# Side-chain preferences of a minibinder against a TetR family regulator

The surface covered by the binder was a largely helical face of a TetR family transcriptional regulator from Mycolicibacterium porcinum. Methionine, tryptophan and aliphatic side chains made up much of it, with charged residues alongside.

Target sequence: MPALGVVEPLPPTLRTAMHGWIGFLDEMMIDRITHRDVDVDILVELAATALATALRTAAALDTSITYPSEAVEALESIASA

Starting minibinder, 85 residues: MREKRRDELFEEFMEIFEKNGNGEISEDEFEEELLDILLDYLEAEEKVGGLDLSEYDKDVIKEFLEKLVPIVVDIFIKIFKGLNQ

Predicted starting complex, target first:
Amino acid sequence: MPALGVVEPLPPTLRTAMHGWIGFLDEMMIDRITHRDVDVDILVELAATALATALRTAAALDTSITYPSEAVEALESIASA
Amino acid sequence: MREKRRDELFEEFMEIFEKNGNGEISEDEFEEELLDILLDYLEAEEKVGGLDLSEYDKDVIKEFLEKLVPIVVDIFIKIFKGLNQ
Repeated sequence: MPALGVVEPLPPTLRTAMHGWIGFLDEMMIDRITHRDVDVDILVELAATALATALRTAAALDTSITYPSEAVEALESIASA
Repeated sequence: MREKRRDELFEEFMEIFEKNGNGEISEDEFEEELLDILLDYLEAEEKVGGLDLSEYDKDVIKEFLEKLVPIVVDIFIKIFKGLNQ
């Protein structure tokens, strides 16, 4: 068990997924400002679904990544919406 | 230039994520800090991008982020507890 209150470095696959998602989010904001034609609620769902999908895919590809069942259920719920 | 600002945003996000994992900030504080860095990033995009963002544009993005951030934080809280327990 690691020391209490200390977060271990993220597995590289997870870090890459999170970093890529930040870029996706940035481009979504720019696209909305440029075109003004996608409803906010759709953008929220798109961004959340992209994050959930990236995180699920990272764990599927990198077996060192294991999420607790509560997290898996949350990711599946968001990705299926 | 925009790539550099994205890297800074990602690093700020990671810092907030680590603070929550270390018990330094609560879930509510995670939401507040994440929203703050994203809104600060938007303000910087206006300045660096050379765009004259209307109040409408700012309000729309603010609404988007206010709705998104709780979902993101909920995801990371659940993933994070599993990684540390």

All structures and outcomes described here were computed, and none was measured. At each step, mutations were made in the template, the best design so far, and judged against it. Mutated positions always belong to the binder, and their contact partners to the target.

## 1. F10→Y + E45→L

In the binder's first helix, F10 lay against target R15, M18 and H19, while E45, in the second, sat near the like-charged D26. After F10→Y + E45→L, the predicted interaction was essentially undisturbed, and the template was kept. Y10 traded R15 for I22, and L45 reached I30. Binder R2 lost its salt bridge to D26, which may have offset the relief of charge repulsion.

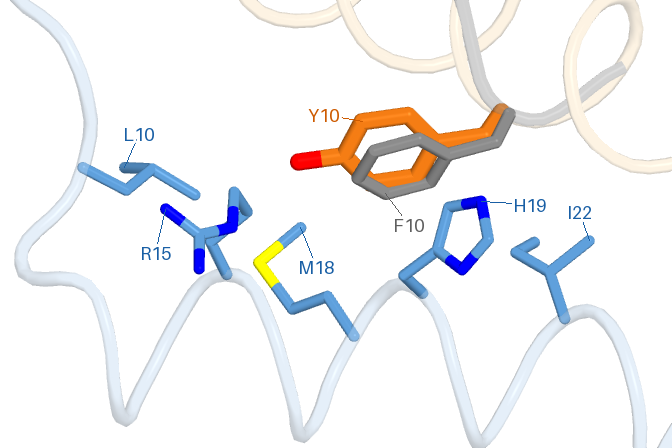
F10→Y beside target R15, M18, H19 and I22, with the old side chain gray, the new one orange and target residues blue. Only one of the repeated predictions is pictured each time, with dashes for its possible hydrogen bonds; the description keeps to bonds found in a majority of the models.

## 2. L65→V + K67→I

In the third helix, L65 touched target M29, and K67 paired with D41 while resting on V44. Applied to this binder, the mutations were predicted to be detrimental to binding. V65 scarcely reached M29, and I67 kept V44 without the salt bridge. Either loss could account for the decline.

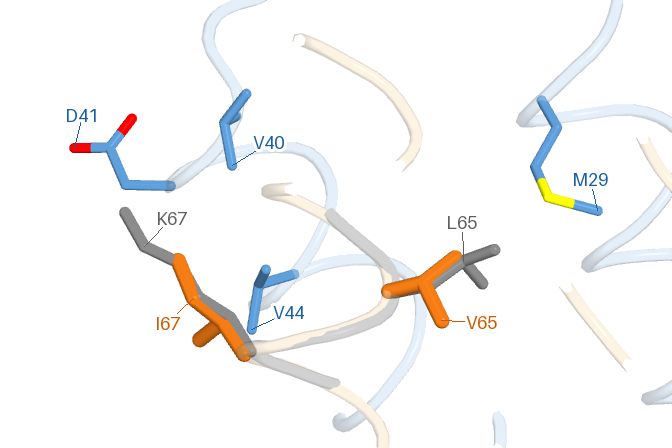
L65→V + K67→I with target M29, V40, D41 and V44.

## 3. D57→G + L68→Q

Also in the third helix, D57 formed a salt bridge with target R36, and L68 nestled against W21, A47 and A48. The mutant was expected to bind less avidly than the template. G57 made no lasting contact, and Q68 only grazed its neighbours. A lost charge pair and a polar amide on a nonpolar patch were both plausible causes.

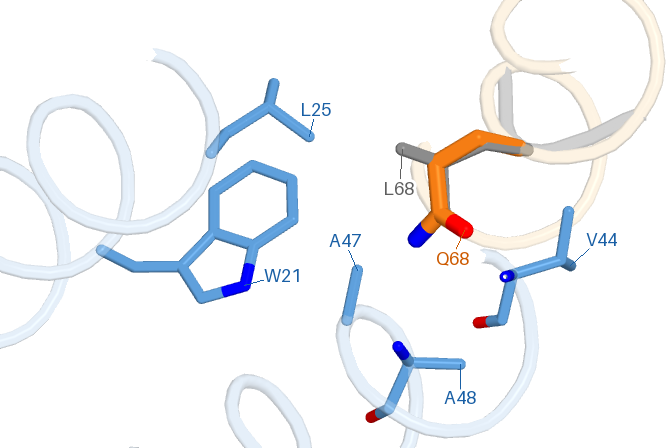
L68→Q among target W21, L25, V44, A47 and A48.

## 4. L68→F + I79→D

L68 occupied that same patch, while I79, late in the third helix, touched target L55, Y67 and L75. With both mutations applied, predicted binding was greatly reduced. F68 exchanged A48 for L25, and D79 retained only L75. Placing a charge among hydrophobic residues was probably costly, although the bulky ring at 68 may have contributed.

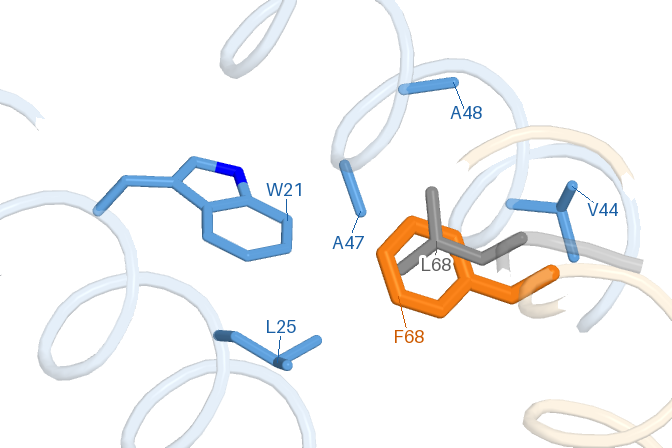
L68→F among target W21, L25, V44, A47 and A48.

## 5. F10→H + L68→N

F10 covered target R15, M18 and H19, and L68 covered W21, A47 and A48. Their replacement was evaluated for its effect on binding, and the computed call was strongly unfavorable. H10 touched H19 and I22 but left R15 and M18, while N68 made only marginal contacts. Making both sites polar probably sacrificed hydrophobic burial on two helices at once.

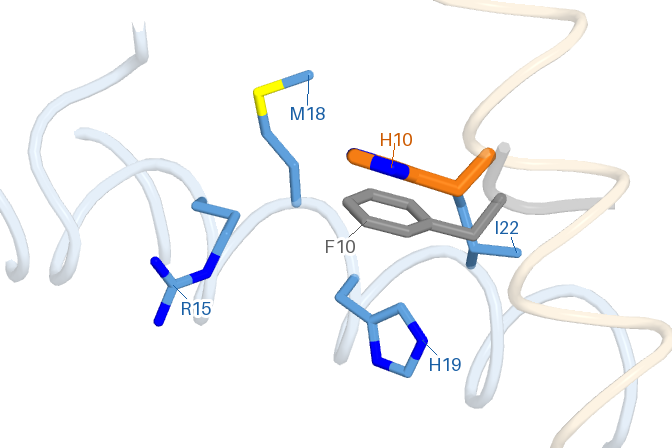
F10→H beside target R15, M18, H19 and I22.

## 6. Y41→F + K81→P

Y41, in the second helix, lay against target D26 and M29 and hydrogen-bonded to D26. K81, at the end of the third, had no stable partner. Due to Y41→F + K81→P, the modelled interaction was reinforced, and this design became the template. F41 kept both neighbours without the hydrogen bond, P81 met target P68, and binder I71 gained A48. The hydroxyl thus appeared dispensable and the proline may have added useful packing, but neither mutation was tested alone.

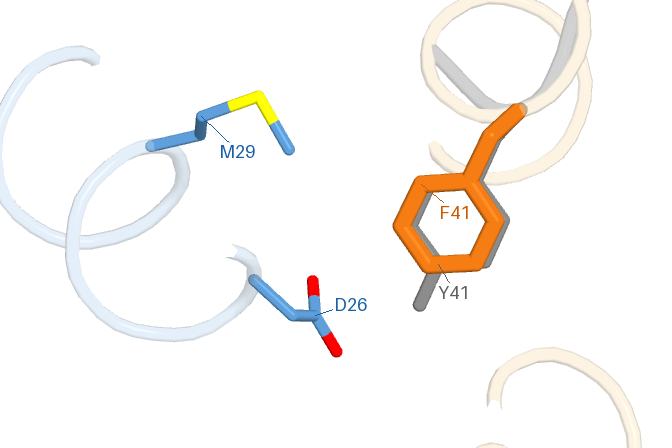
Y41→F beside target D26 and M29.

## 7. L53→A + I79→M

In the new template, loop residue L53 touched target I33, and I79 rested on Y67. Applied here, the pair was predicted to harm binding. A53 still reached I33 and M79 added L55 and A71, but binder L83 parted from target L14. That separation, or the smaller side chain at 53, may have outweighed the gains.

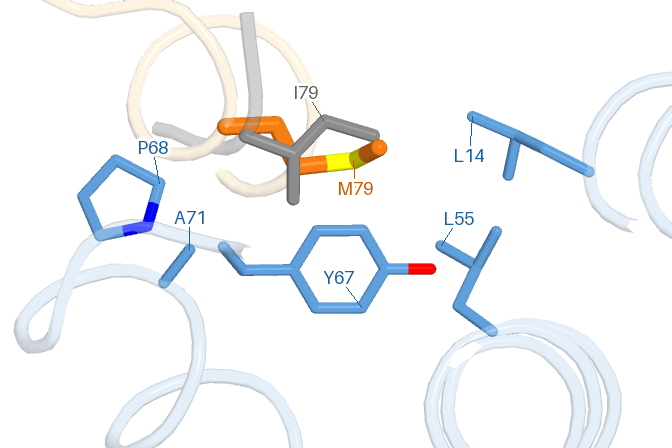
I79→M with target L14, L55, Y67 and A71.

## 8. Y56→D + I79→F

Y56, early in the third helix, only brushed target R32, while I79 lay on Y67. The mutant was expected to bind less avidly than the template. D56 had no steady partner, whereas F79 spread across L14, A59, Y67 and L75. Binder I71, I75 and K78 each lost a contact, suggesting that the ring unsettled its own helix, though removing Y56 may also have mattered.

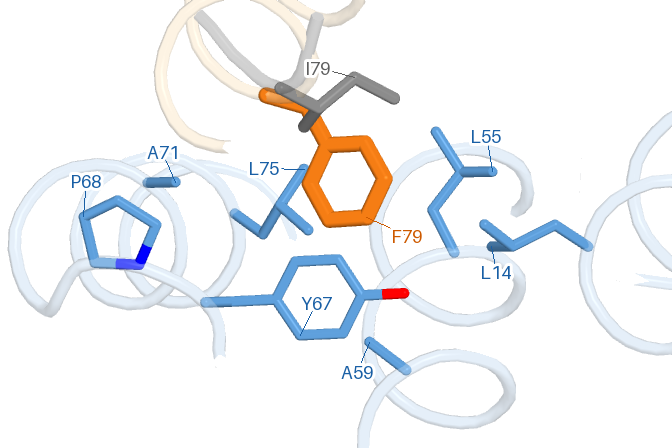
I79→F with target L14, A59, Y67 and L75.

## 9. F10→Y + E45→L

The mutations of step 1 recurred, with F10 now touching target R15, M18, H19 and I22, and E45 still near D26. With them applied, predicted binding was enhanced, and both were carried into a new template. Y10 preserved the phenylalanine's contacts, L45 settled against M29 and I30, and binder R5 gained a salt bridge to D26. Exchanging repulsion for nonpolar packing was a likely benefit. The contrast with step 1 suggested that the pair's effect depended on F41, P81 or both.

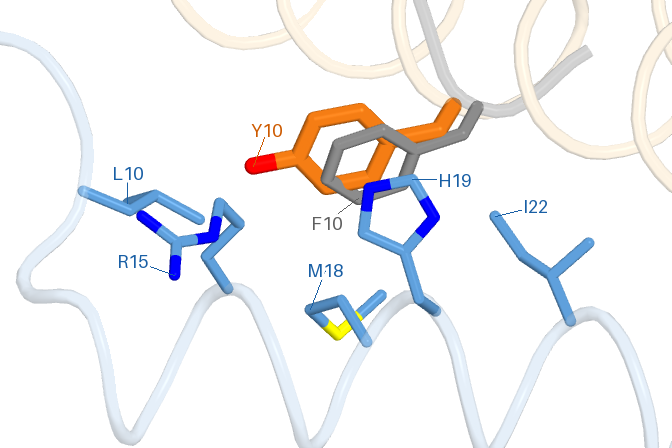
F10→Y with target L10, R15, M18, H19 and I22.

## 10. L9→M + F64→M

L9, in the first helix, touched target I22, and F64, in the third, sat among L25, L43, V44 and A47. When the two methionines were evaluated, the prediction for binding was unfavorable. M9 added D26, while M64 gained M29 but gave up L25 and A47. A flexible chain probably filled this site less well than the ring, although an effect of M9 could not be excluded.

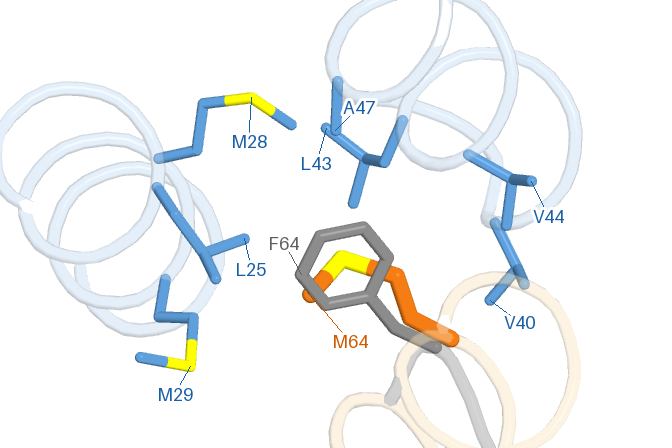
F64→M among target L25, M29, L43, V44 and A47.

## 11. G49→L + I79→M

Loop residue G49 had no stable contact with the target, and I79 touched Y67. Due to G49→L + I79→M, the modelled interaction was undermined. Neither position changed partners, but binder I75 and F76 lost target L51, and binder L83 lost L14. Methionine may have disturbed nearby packing, or the loop may have needed glycine's flexibility.

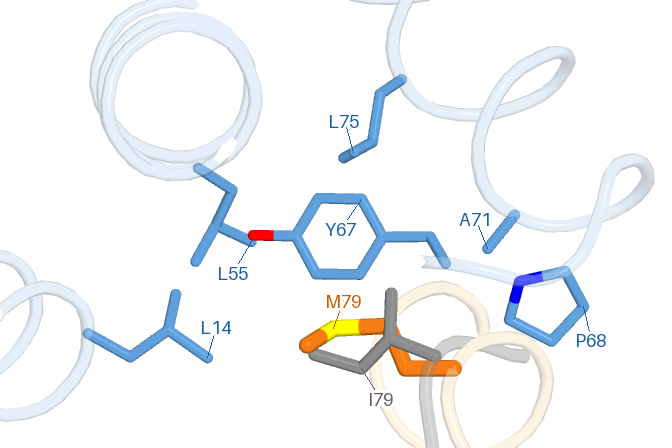
I79→M with target L14, L55, Y67 and L75.

## 12. V60→T + I79→M

In the third helix, V60 leaned on target R32 and I79 on Y67. Applied to this binder, the pair was predicted to be detrimental to binding. Both contacts survived, yet binder F76 and L83 again lost target L51 and L14, respectively. The repetition pointed toward the shared methionine.

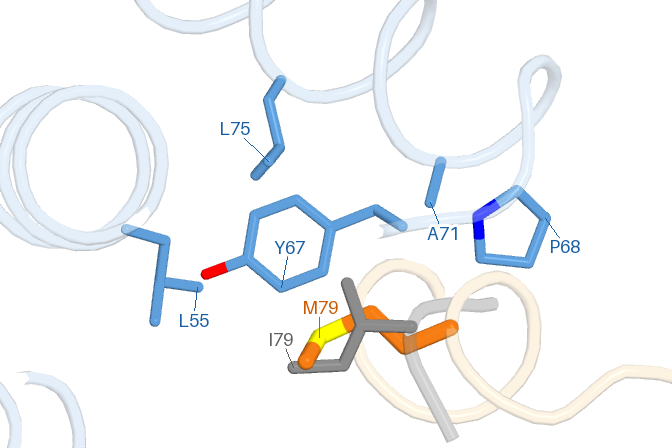
I79→M beside target L55, Y67, P68, A71 and L75.

## 13. S54→T + I79→M

Loop residue S54 skimmed target R36, while I79 met Y67. This mutant was expected to bind less tightly than the template. T54 and M79 kept those contacts, but the same losses appeared at binder F76 and L83, and Y56 no longer hydrogen-bonded to target R32. Loosening near the binder's C terminus was again a likely cause.

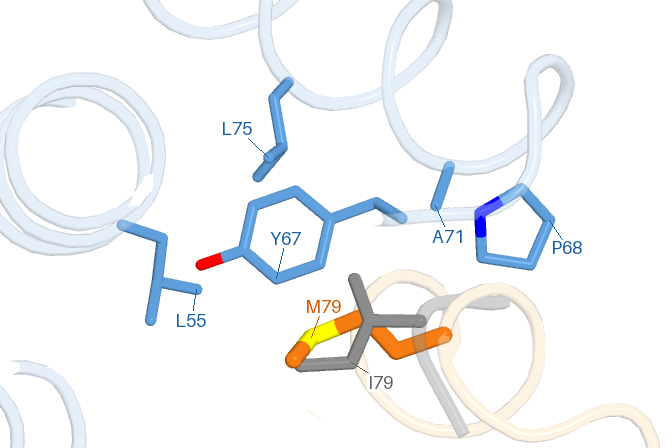
I79→M near target L55, Y67, A71 and L75.

## 14. E18→G + K62→R

E18, in the first helix, touched V7 in a target loop, whereas K62, in the third, had no steady partner. With both mutations applied, predicted binding was roughly maintained, and the template stood. G18 lay in faint contact with target G5, V6 and V7, and R62 remained unengaged. Neither original side chain appeared to contribute much.

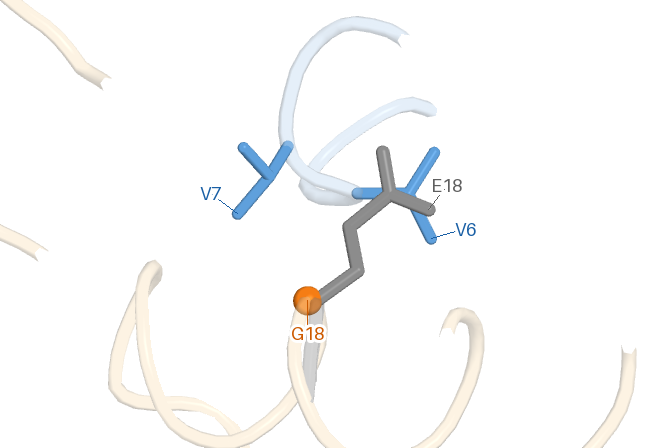
E18→G beside target V6 and V7.

## 15. Y10→Q + E18→L

Y10 spanned target R15, M18, H19 and I22, and E18 touched V7. The pair was evaluated for its effect on binding, and the computed call was unfavorable. Q10 hydrogen-bonded to the backbone of R15 and kept H19 and I22 but lost M18, while L18 found no lasting partner. Since position 18 had tolerated glycine, the missing aromatic ring was the likelier cause.

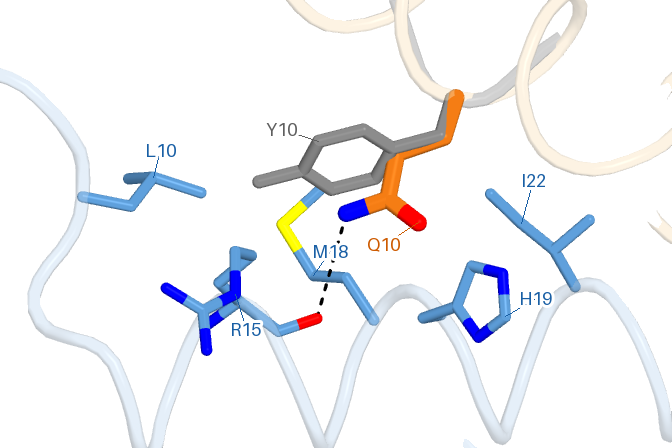
Y10→Q beside target R15, M18, H19 and I22.

## 16. E18→G + I79→M

E18 and I79 touched target V7 and Y67, respectively. Owing to these mutations, the predicted interaction was weakened. G18 made no steady contact and M79 stayed on Y67, while binder F76 and L83 once more lost target L51 and L14. Because E18→G had been tolerated in step 14, methionine was probably responsible, perhaps because it lacks isoleucine's compact, branched shape.

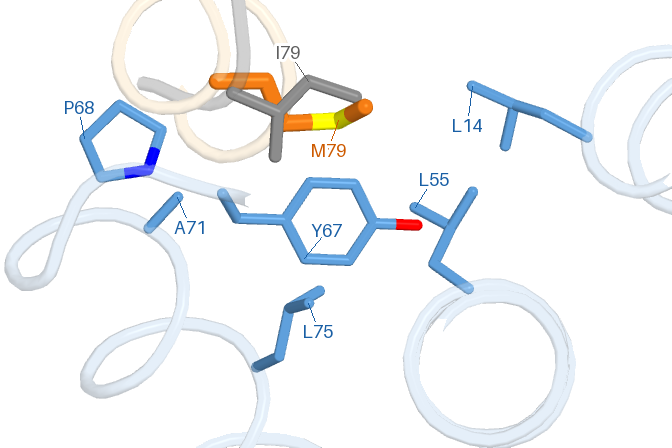
I79→M among target L14, L55, Y67, A71 and L75.

## 17. E18→R + V72→T

E18 lay against target V7, and V72, in the third helix, against W21 and L51. Applied to this binder, the mutations were predicted to be about neutral for binding, and they were not retained. R18 kept V7, and T72 kept L51 but lost W21. New contacts from binder F64, L68 and I79 to target M28, L25 and L55, respectively, may have compensated.

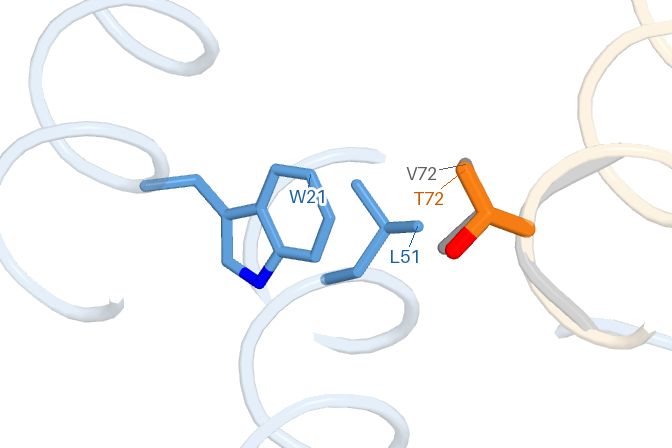
V72→T beside target W21 and L51.

## The resulting design and the target's preferences

The best design came from step 9. It carried F10→Y + Y41→F + E45→L + K81→P, had a confidently modelled interface, and was predicted to bind better than the starting design.

Final sequence: MREKRRDELYEEFMEIFEKNGNGEISEDEFEEELLDILLDFLEALEKVGGLDLSEYDKDVIKEFLEKLVPIVVDIFIKIFPGLNQ

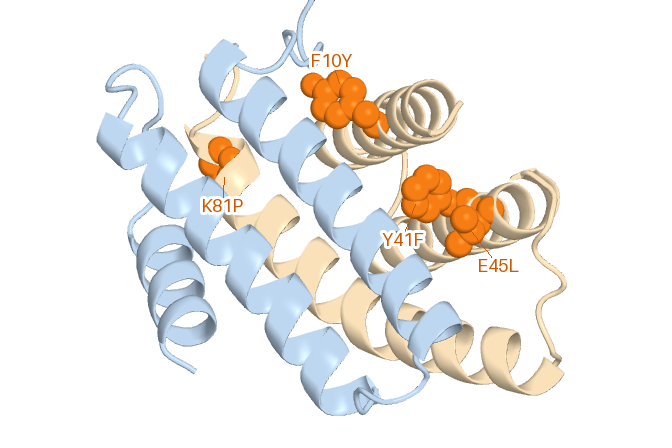
The final complex, with the target pale blue, the binder pale orange and the side chains that differ from the start as orange spheres.

The predictions favored a hydrophobic face along the binder's third helix: an aromatic F64 against target L25, L43, V44 and A47, leucine at 68 against W21, A47 and A48, and isoleucine at 79 against Y67. On the first helix, they favored phenylalanine or tyrosine at 10, over target M18 and H19. Nonpolar residues at 41 and 45 suited the patch around target M29 and I30, in combination with proline at 81 beside P68. The salt bridges from binder D57 to R36 and K67 to D41 appeared worth keeping, whereas positions 18 and 62 seemed permissive and 72 accepted threonine.

The predictions disfavored designs with histidine or glutamine at 10, methionine at 64, polar amides or phenylalanine at 68, and aspartate, phenylalanine or methionine at 79. Because mutations came in pairs, each of these assignments remained an inference. Extra contacts at a mutated site were no guarantee of better predicted binding, particularly at 79, where they came with losses for neighbouring residues.